Researcher: The target is a DNA mismatch repair protein MutS-like N-terminal domain-containing protein from Bacteroides.

Target sequence: MIELFDNLKNIYPDKIILLRIDNYYELYREDAKRASGVLHINALTRIVNDEDISVIRFHMQDLSRNLEKLVRGGLKVAIYDDKL

Starting nanobody, numbered sequentially: QVQLVETGGGLVQAGGSLRLSCAASGRTSSISYIAWFRQAPGTEREFVALILRSGRAFYADSVKGRFVISRDNDKNMAYLQMNSLKSEDTAIYYCGADLPKLPGILVFDQSEFYWGQGTQVTVSS

The predicted pose of the binder on its target:
Amino acid sequence: MIELFDNLKNIYPDKIILLRIDNYYELYREDAKRASGVLHINALTRIVNDEDISVIRFHMQDLSRNLEKLVRGGLKVAIYDDKL
Amino acid sequence: QVQLVETGGGLVQAGGSLRLSCAASGRTSSISYIAWFRQAPGTEREFVALILRSGRAFYADSVKGRFVISRDNDKNMAYLQMNSLKSEDTAIYYCGADLPKLPGILVFDQSEFYWGQGTQVTVSS
Repeated sequence: MIELFDNLKNIYPDKIILLRIDNYYELYREDAKRASGVLHINALTRIVNDEDISVIRFHMQDLSRNLEKLVRGGLKVAIYDDKL
Repeated sequence: QVQLVETGGGLVQAGGSLRLSCAASGRTSSISYIAWFRQAPGTEREFVALILRSGRAFYADSVKGRFVISRDNDKNMAYLQMNSLKSEDTAIYYCGADLPKLPGILVFDQSEFYWGQGTQVTVSS
């Protein structure tokens, strides 16, 4: 999953990336830190391949509200969700 | 390139209805969603509603239950049915289109939208 995130960041370097994971959306790395301040959701640390990675997740039912907050906060957003 | 043209604006009394249309032309198969935004004098352009190619719709809280967005993919049209209009709905209404680089991606970056020229909606009390 972190590989997909890194690939999407290469394509959309100026955008905050949201990935659909099961019933949640997740943000990683610096995107998670930036979104934490806007959404008021604490970032957690996840260890992937011996690297500490900042992560935020929220339930898909909150997408509309949280997307609005991100955009109003001046962030550009790209969402990967093949089920939308 | 995509071109968008809004029609259907006008003057209406509070409590009334209007239906806006957005006609898309050009590379319309690349559009991931069509959105309506509005802008009143002295304010920033604000999100109203969007509709995905699948027909799934999302609304700003201020219009939920009053506005209905729909689309006709064959005609490359999107529509905004506005009911129970209030004076606060007075604005120029713009349709915008997102053309992402990859399938399965939706991009929310107003600076990269293709925009129409706008249509005025005026709600009198």

Modeller: All structures and outcomes here are computed predictions rather than measurements.

Researcher: What does Arg56Asp do in the binder's CDR2?

Modeller: It leaves the prediction essentially unchanged, so the parent stays. Arg56 rests against the target's Leu84, while aspartate makes no lasting contact. That interaction appears dispensable.

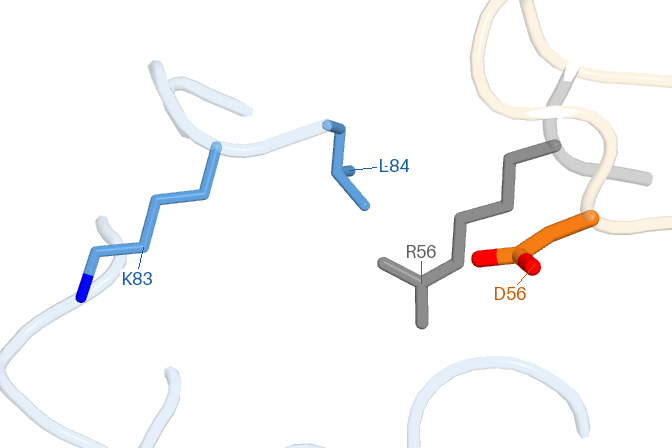
Arg56Asp near target Lys83 and Leu84, with the old side chain gray, the new one orange and target residues blue. These views use one predicted model apiece and draw its polar contacts as dashes; the text follows the consensus of the predictions, so the two can differ.

Researcher: And Ser54Arg, in the same loop?

Modeller: It is predicted to stabilize the complex and becomes the parent. Serine only grazes the target's Leu84. Arginine lies against it and hydrogen-bonds to the backbone of target Asp82, so the longer reach probably helps.

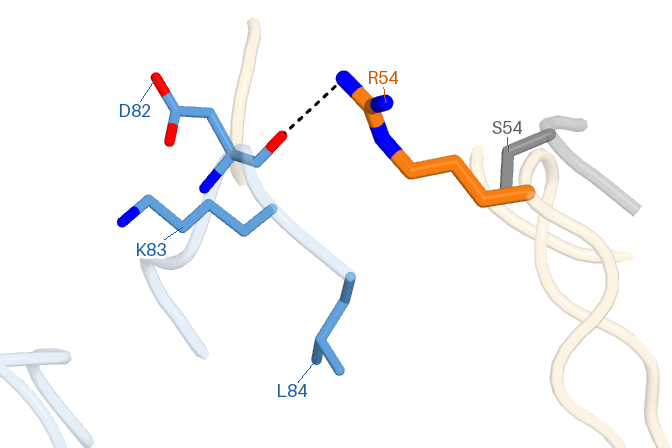
Ser54Arg beside target Asp82, Lys83 and Leu84.

Researcher: How does Ile105Val fare in CDR3?

Modeller: It comes out behind in the prediction. Isoleucine nestles among the target's Leu8, Tyr12 and Tyr80, and the shorter valine loses Leu8, probably underfilling this hydrophobic patch. Elsewhere, binder Phe58 gains contact with target Leu63, while binder Arg54 loses Leu84.

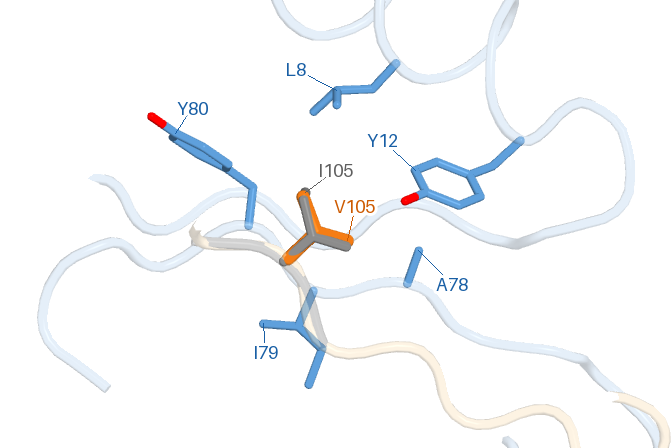
Ile105Val with target Leu8, Tyr12 and Tyr80.

Researcher: What about Pro100Phe, also in CDR3?

Modeller: The edit is predicted to destabilize the complex. Proline just brushes target Tyr12, and phenylalanine finds no steady partner. Binder Lys101 loses its packing and backbone hydrogen bond with Tyr12, and binder Leu102 leaves target Ile11, although Phe58 gains target Leu63 and Leu67. Proline's rigid ring may hold its neighbours in place.

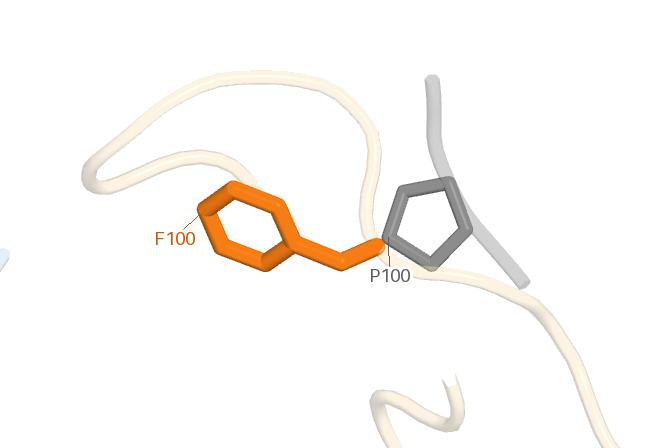
Pro100Phe, with the old binder overlaid on the new pose and no target residue near enough to draw.

Researcher: What happens with Ile105Tyr?

Modeller: It falls far behind in the prediction. Tyrosine meets the same target residues, Leu8, Tyr12 and Tyr80, so the contacts alone don't explain the drop. A bulky ring with a polar hydroxyl may fit poorly among them.

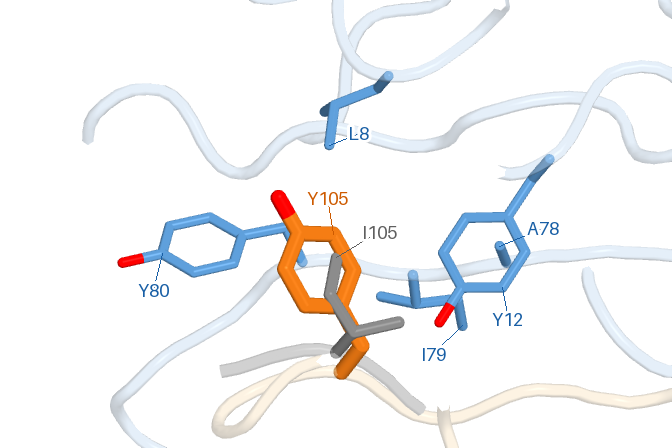
Ile105Tyr with target Leu8, Tyr12 and Tyr80.

Researcher: And Leu52Thr in CDR2?

Modeller: This comes out ahead in the prediction, and the parent now carries Leu52Thr/Ser54Arg. Both side chains touch the target's Leu84, but with threonine, binder Phe58 also meets target Leu63. The smaller residue may let CDR2 settle more snugly, though that Phe58 contact also appears in designs that fare worse and cannot be the whole explanation.

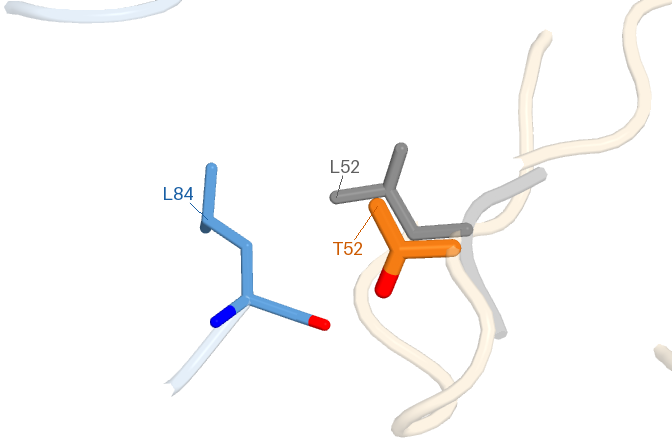
Leu52Thr beside target Leu84.

Researcher: What does Arg56Val do?

Modeller: The prediction holds level, and the parent keeps arginine. Valine preserves contact with target Leu84 and removes a positive charge near target Arg20. With aspartate also neutral earlier, this position seems tolerant.

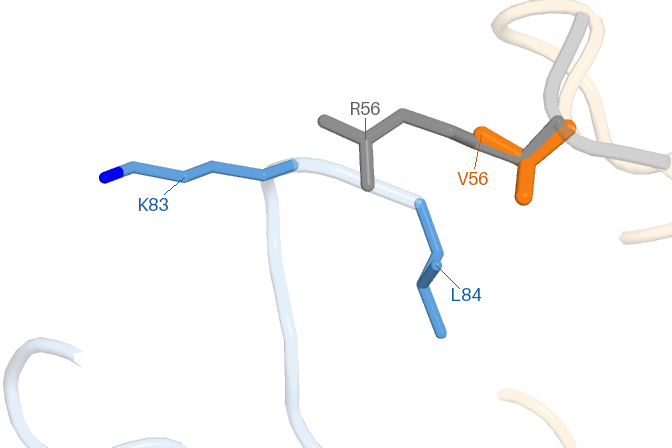
Arg56Val near target Lys83 and Leu84.

Researcher: How about Asp109Tyr in CDR3?

Modeller: It is predicted to destabilize the complex severely. Aspartate forms salt bridges with the target's Lys15 and Lys76, whereas tyrosine lies against them without pairing their charges. Those bridges seem to outweigh both relief from repulsion by target Asp14 and a new contact between binder Phe108 and target Val77.

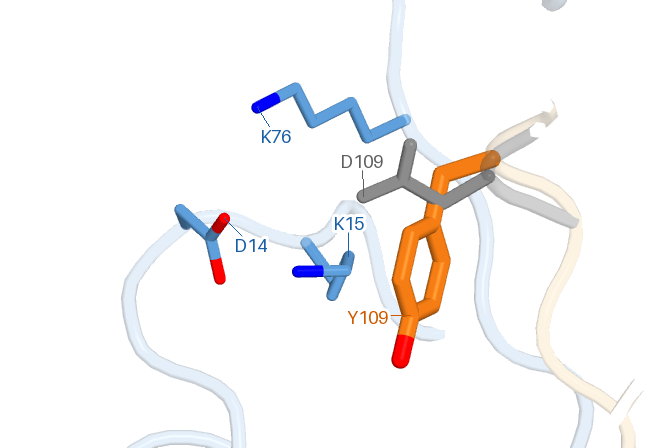
Asp109Tyr with target Asp14, Lys15 and Lys76.

Researcher: And next door, Phe108Val?

Modeller: That design comes out far behind in the prediction. Phenylalanine spans the target's helical Leu67 and strand residue Ile79. Valine keeps Leu67 and the backbone hydrogen bond to target Val77, but trades Ile79 for Val71, while binder Leu106 shifts its packing from Leu84 to Ile79. The large ring probably fills a space between helix and strand that valine cannot.

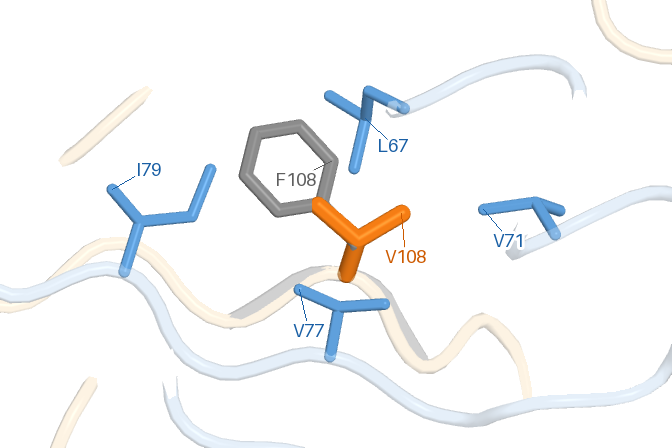
Phe108Val among target Leu67, Val71, Val77 and Ile79.

Researcher: What comes of Gln110Glu, further along CDR3?

Modeller: No appreciable change is predicted, so the parent stands. Neither residue keeps hold of the target, and the added charge has no evident partner there.

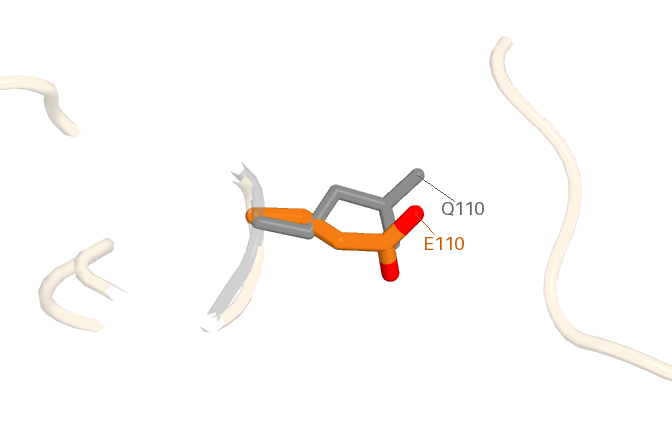
Gln110Glu, with no target residue near enough to draw.

Researcher: Back in CDR2, what about Arg54Met?

Modeller: It comes out even with the parent, which retains Arg54. Methionine keeps the contact with target Leu84 but gives up Lys83 and the hydrogen bond to Asp82. This suggests that a long side chain reaching Leu84 matters more than that bond or the positive charge.

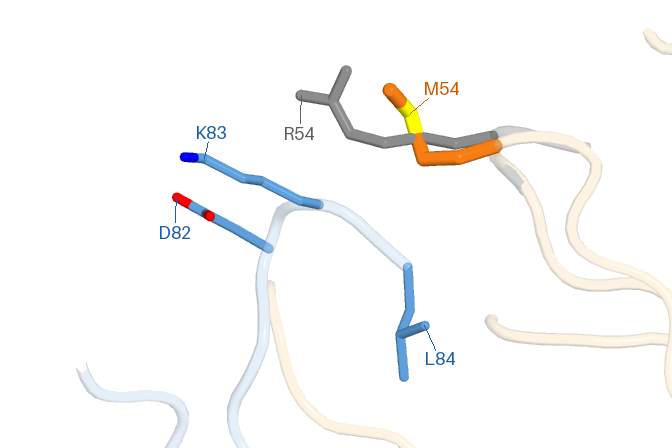
Arg54Met beside target Asp82, Lys83 and Leu84.

Researcher: How does Leu106Glu fare in CDR3?

Modeller: A large destabilization is predicted. Leucine sits against target Leu84 while its backbone hydrogen-bonds to that of Ile79. With glutamate, the binder's placement is too uncertain to describe contacts. Putting a charge into a hydrophobic contact, near the target's Asp81, is a plausible cause.

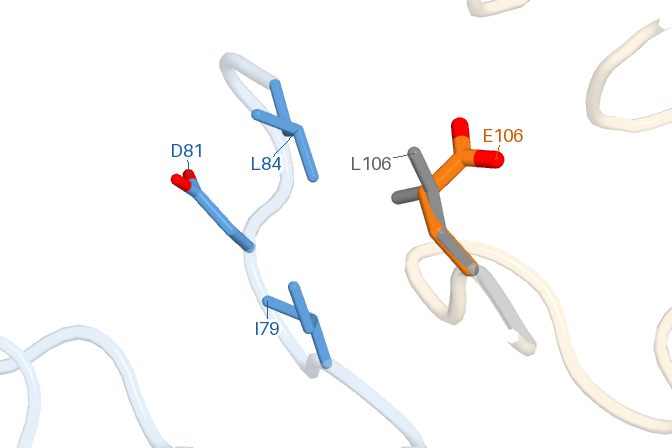
Leu106Glu with target Ile79, Asp81 and Leu84.

Researcher: And Ile105Leu?

Modeller: The two are about tied in the prediction, so isoleucine stays. Leucine still reaches target Leu8, Tyr12 and Tyr80, and binder Phe108 picks up contact with Val77. Set beside valine and tyrosine, this suggests the patch wants an aliphatic side chain of this size, with either branching pattern.

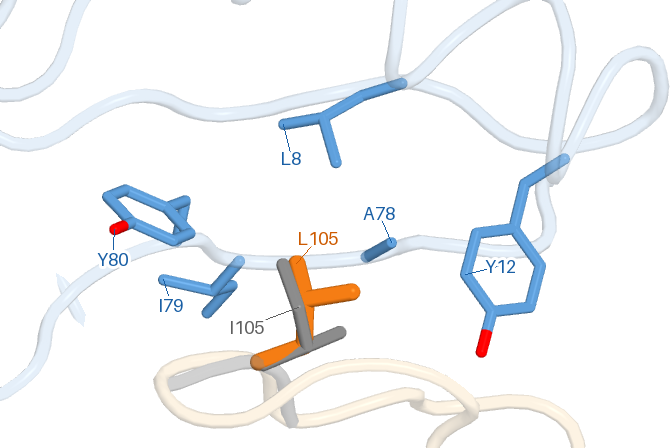
Ile105Leu with target Leu8, Tyr12 and Tyr80.

Researcher: What does Gly104Ala do, one position earlier?

Modeller: Predicted stability barely moves, and the parent is kept. Alanine preserves glycine's backbone hydrogen bond to the backbone of target Asp81 and adds contact with Tyr80 and Asp82. There seems to be room for a methyl group, but no clear reward.

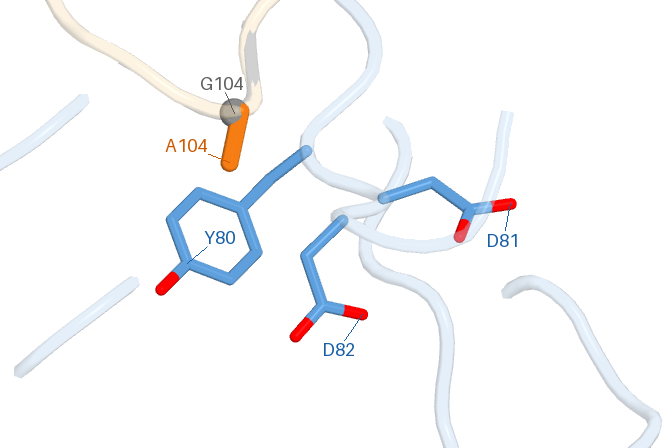
Gly104Ala beside target Tyr80, Asp81 and Asp82.

Researcher: What about Arg54Asp?

Modeller: The prediction puts it far behind. Aspartate loses the hydrogen bond to target Asp82 and the contact with Lys83, and hardly reaches Leu84. Methionine gives up Asp82 and Lys83 harmlessly, so the likelier problems are short reach and a negative charge near the target's Asp81 and Asp82.

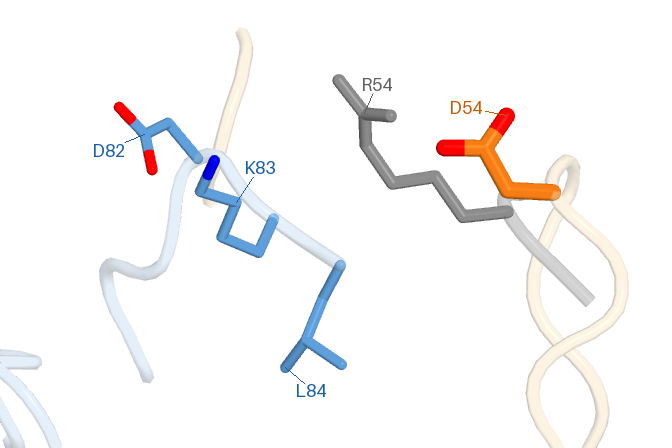
Arg54Asp beside target Asp82, Lys83 and Leu84.

Researcher: And Gly104Ile?

Modeller: Isoleucine here is predicted to destabilize the complex. The backbone hydrogen bond to target Asp81 survives, the side chain presses against Tyr80, Asp81 and Asp82, and binder Phe108 gains Val77. Since alanine is tolerated, the branched bulk may crowd this polar spot or strain the loop, despite the extra contact.

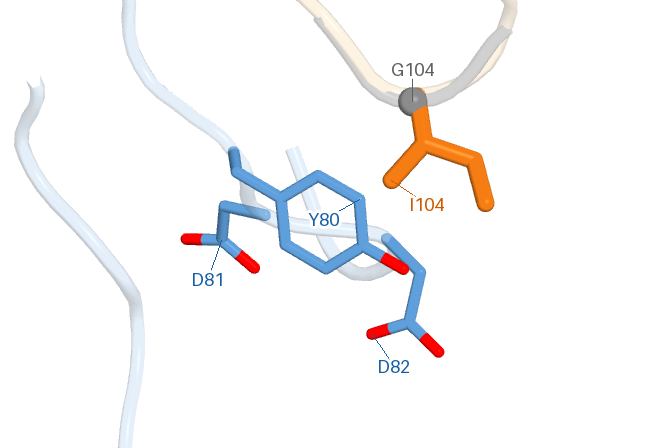
Gly104Ile beside target Tyr80, Asp81 and Asp82.

Researcher: Which design is best overall?

Modeller: The one carrying Leu52Thr/Ser54Arg. It comes out far ahead of the starting nanobody in the prediction, with a confidently modelled interface.

Its sequence: QVQLVETGGGLVQAGGSLRLSCAASGRTSSISYIAWFRQAPGTEREFVALITRRGRAFYADSVKGRFVISRDNDKNMAYLQMNSLKSEDTAIYYCGADLPKLPGILVFDQSEFYWGQGTQVTVSS

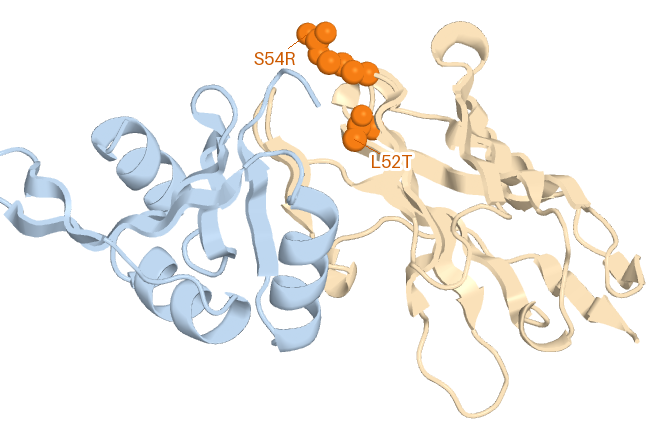
The final complex, with the target pale blue, the binder pale orange and the side chains changed from the start as orange spheres.

Researcher: So what does this target want from a binder?

Modeller: The predictions favor a CDR3 that runs along the target's strand, with binder residues 104, 106 and 108 pairing backbone to backbone with target Asp81, Ile79 and Val77. Its side chains do best as isoleucine or leucine at 105 against target Leu8, Tyr12 and Tyr80, leucine at 106 against Leu84, phenylalanine at 108 across Leu67 and Ile79, and aspartate at 109 by Lys15 and Lys76. Proline at 100 and glycine or alanine at 104 suit the loop.

In CDR2, they favor threonine over leucine at 52, and a long arginine or methionine at 54 reaching target Leu84. Binder positions 56 and 110 tolerate the changes tried. The predictions argue against negative charge at 54 or 106, bulk at 100 or 104, a smaller or aromatic residue at 105, shrinking 108, and giving up the salt bridges at 109.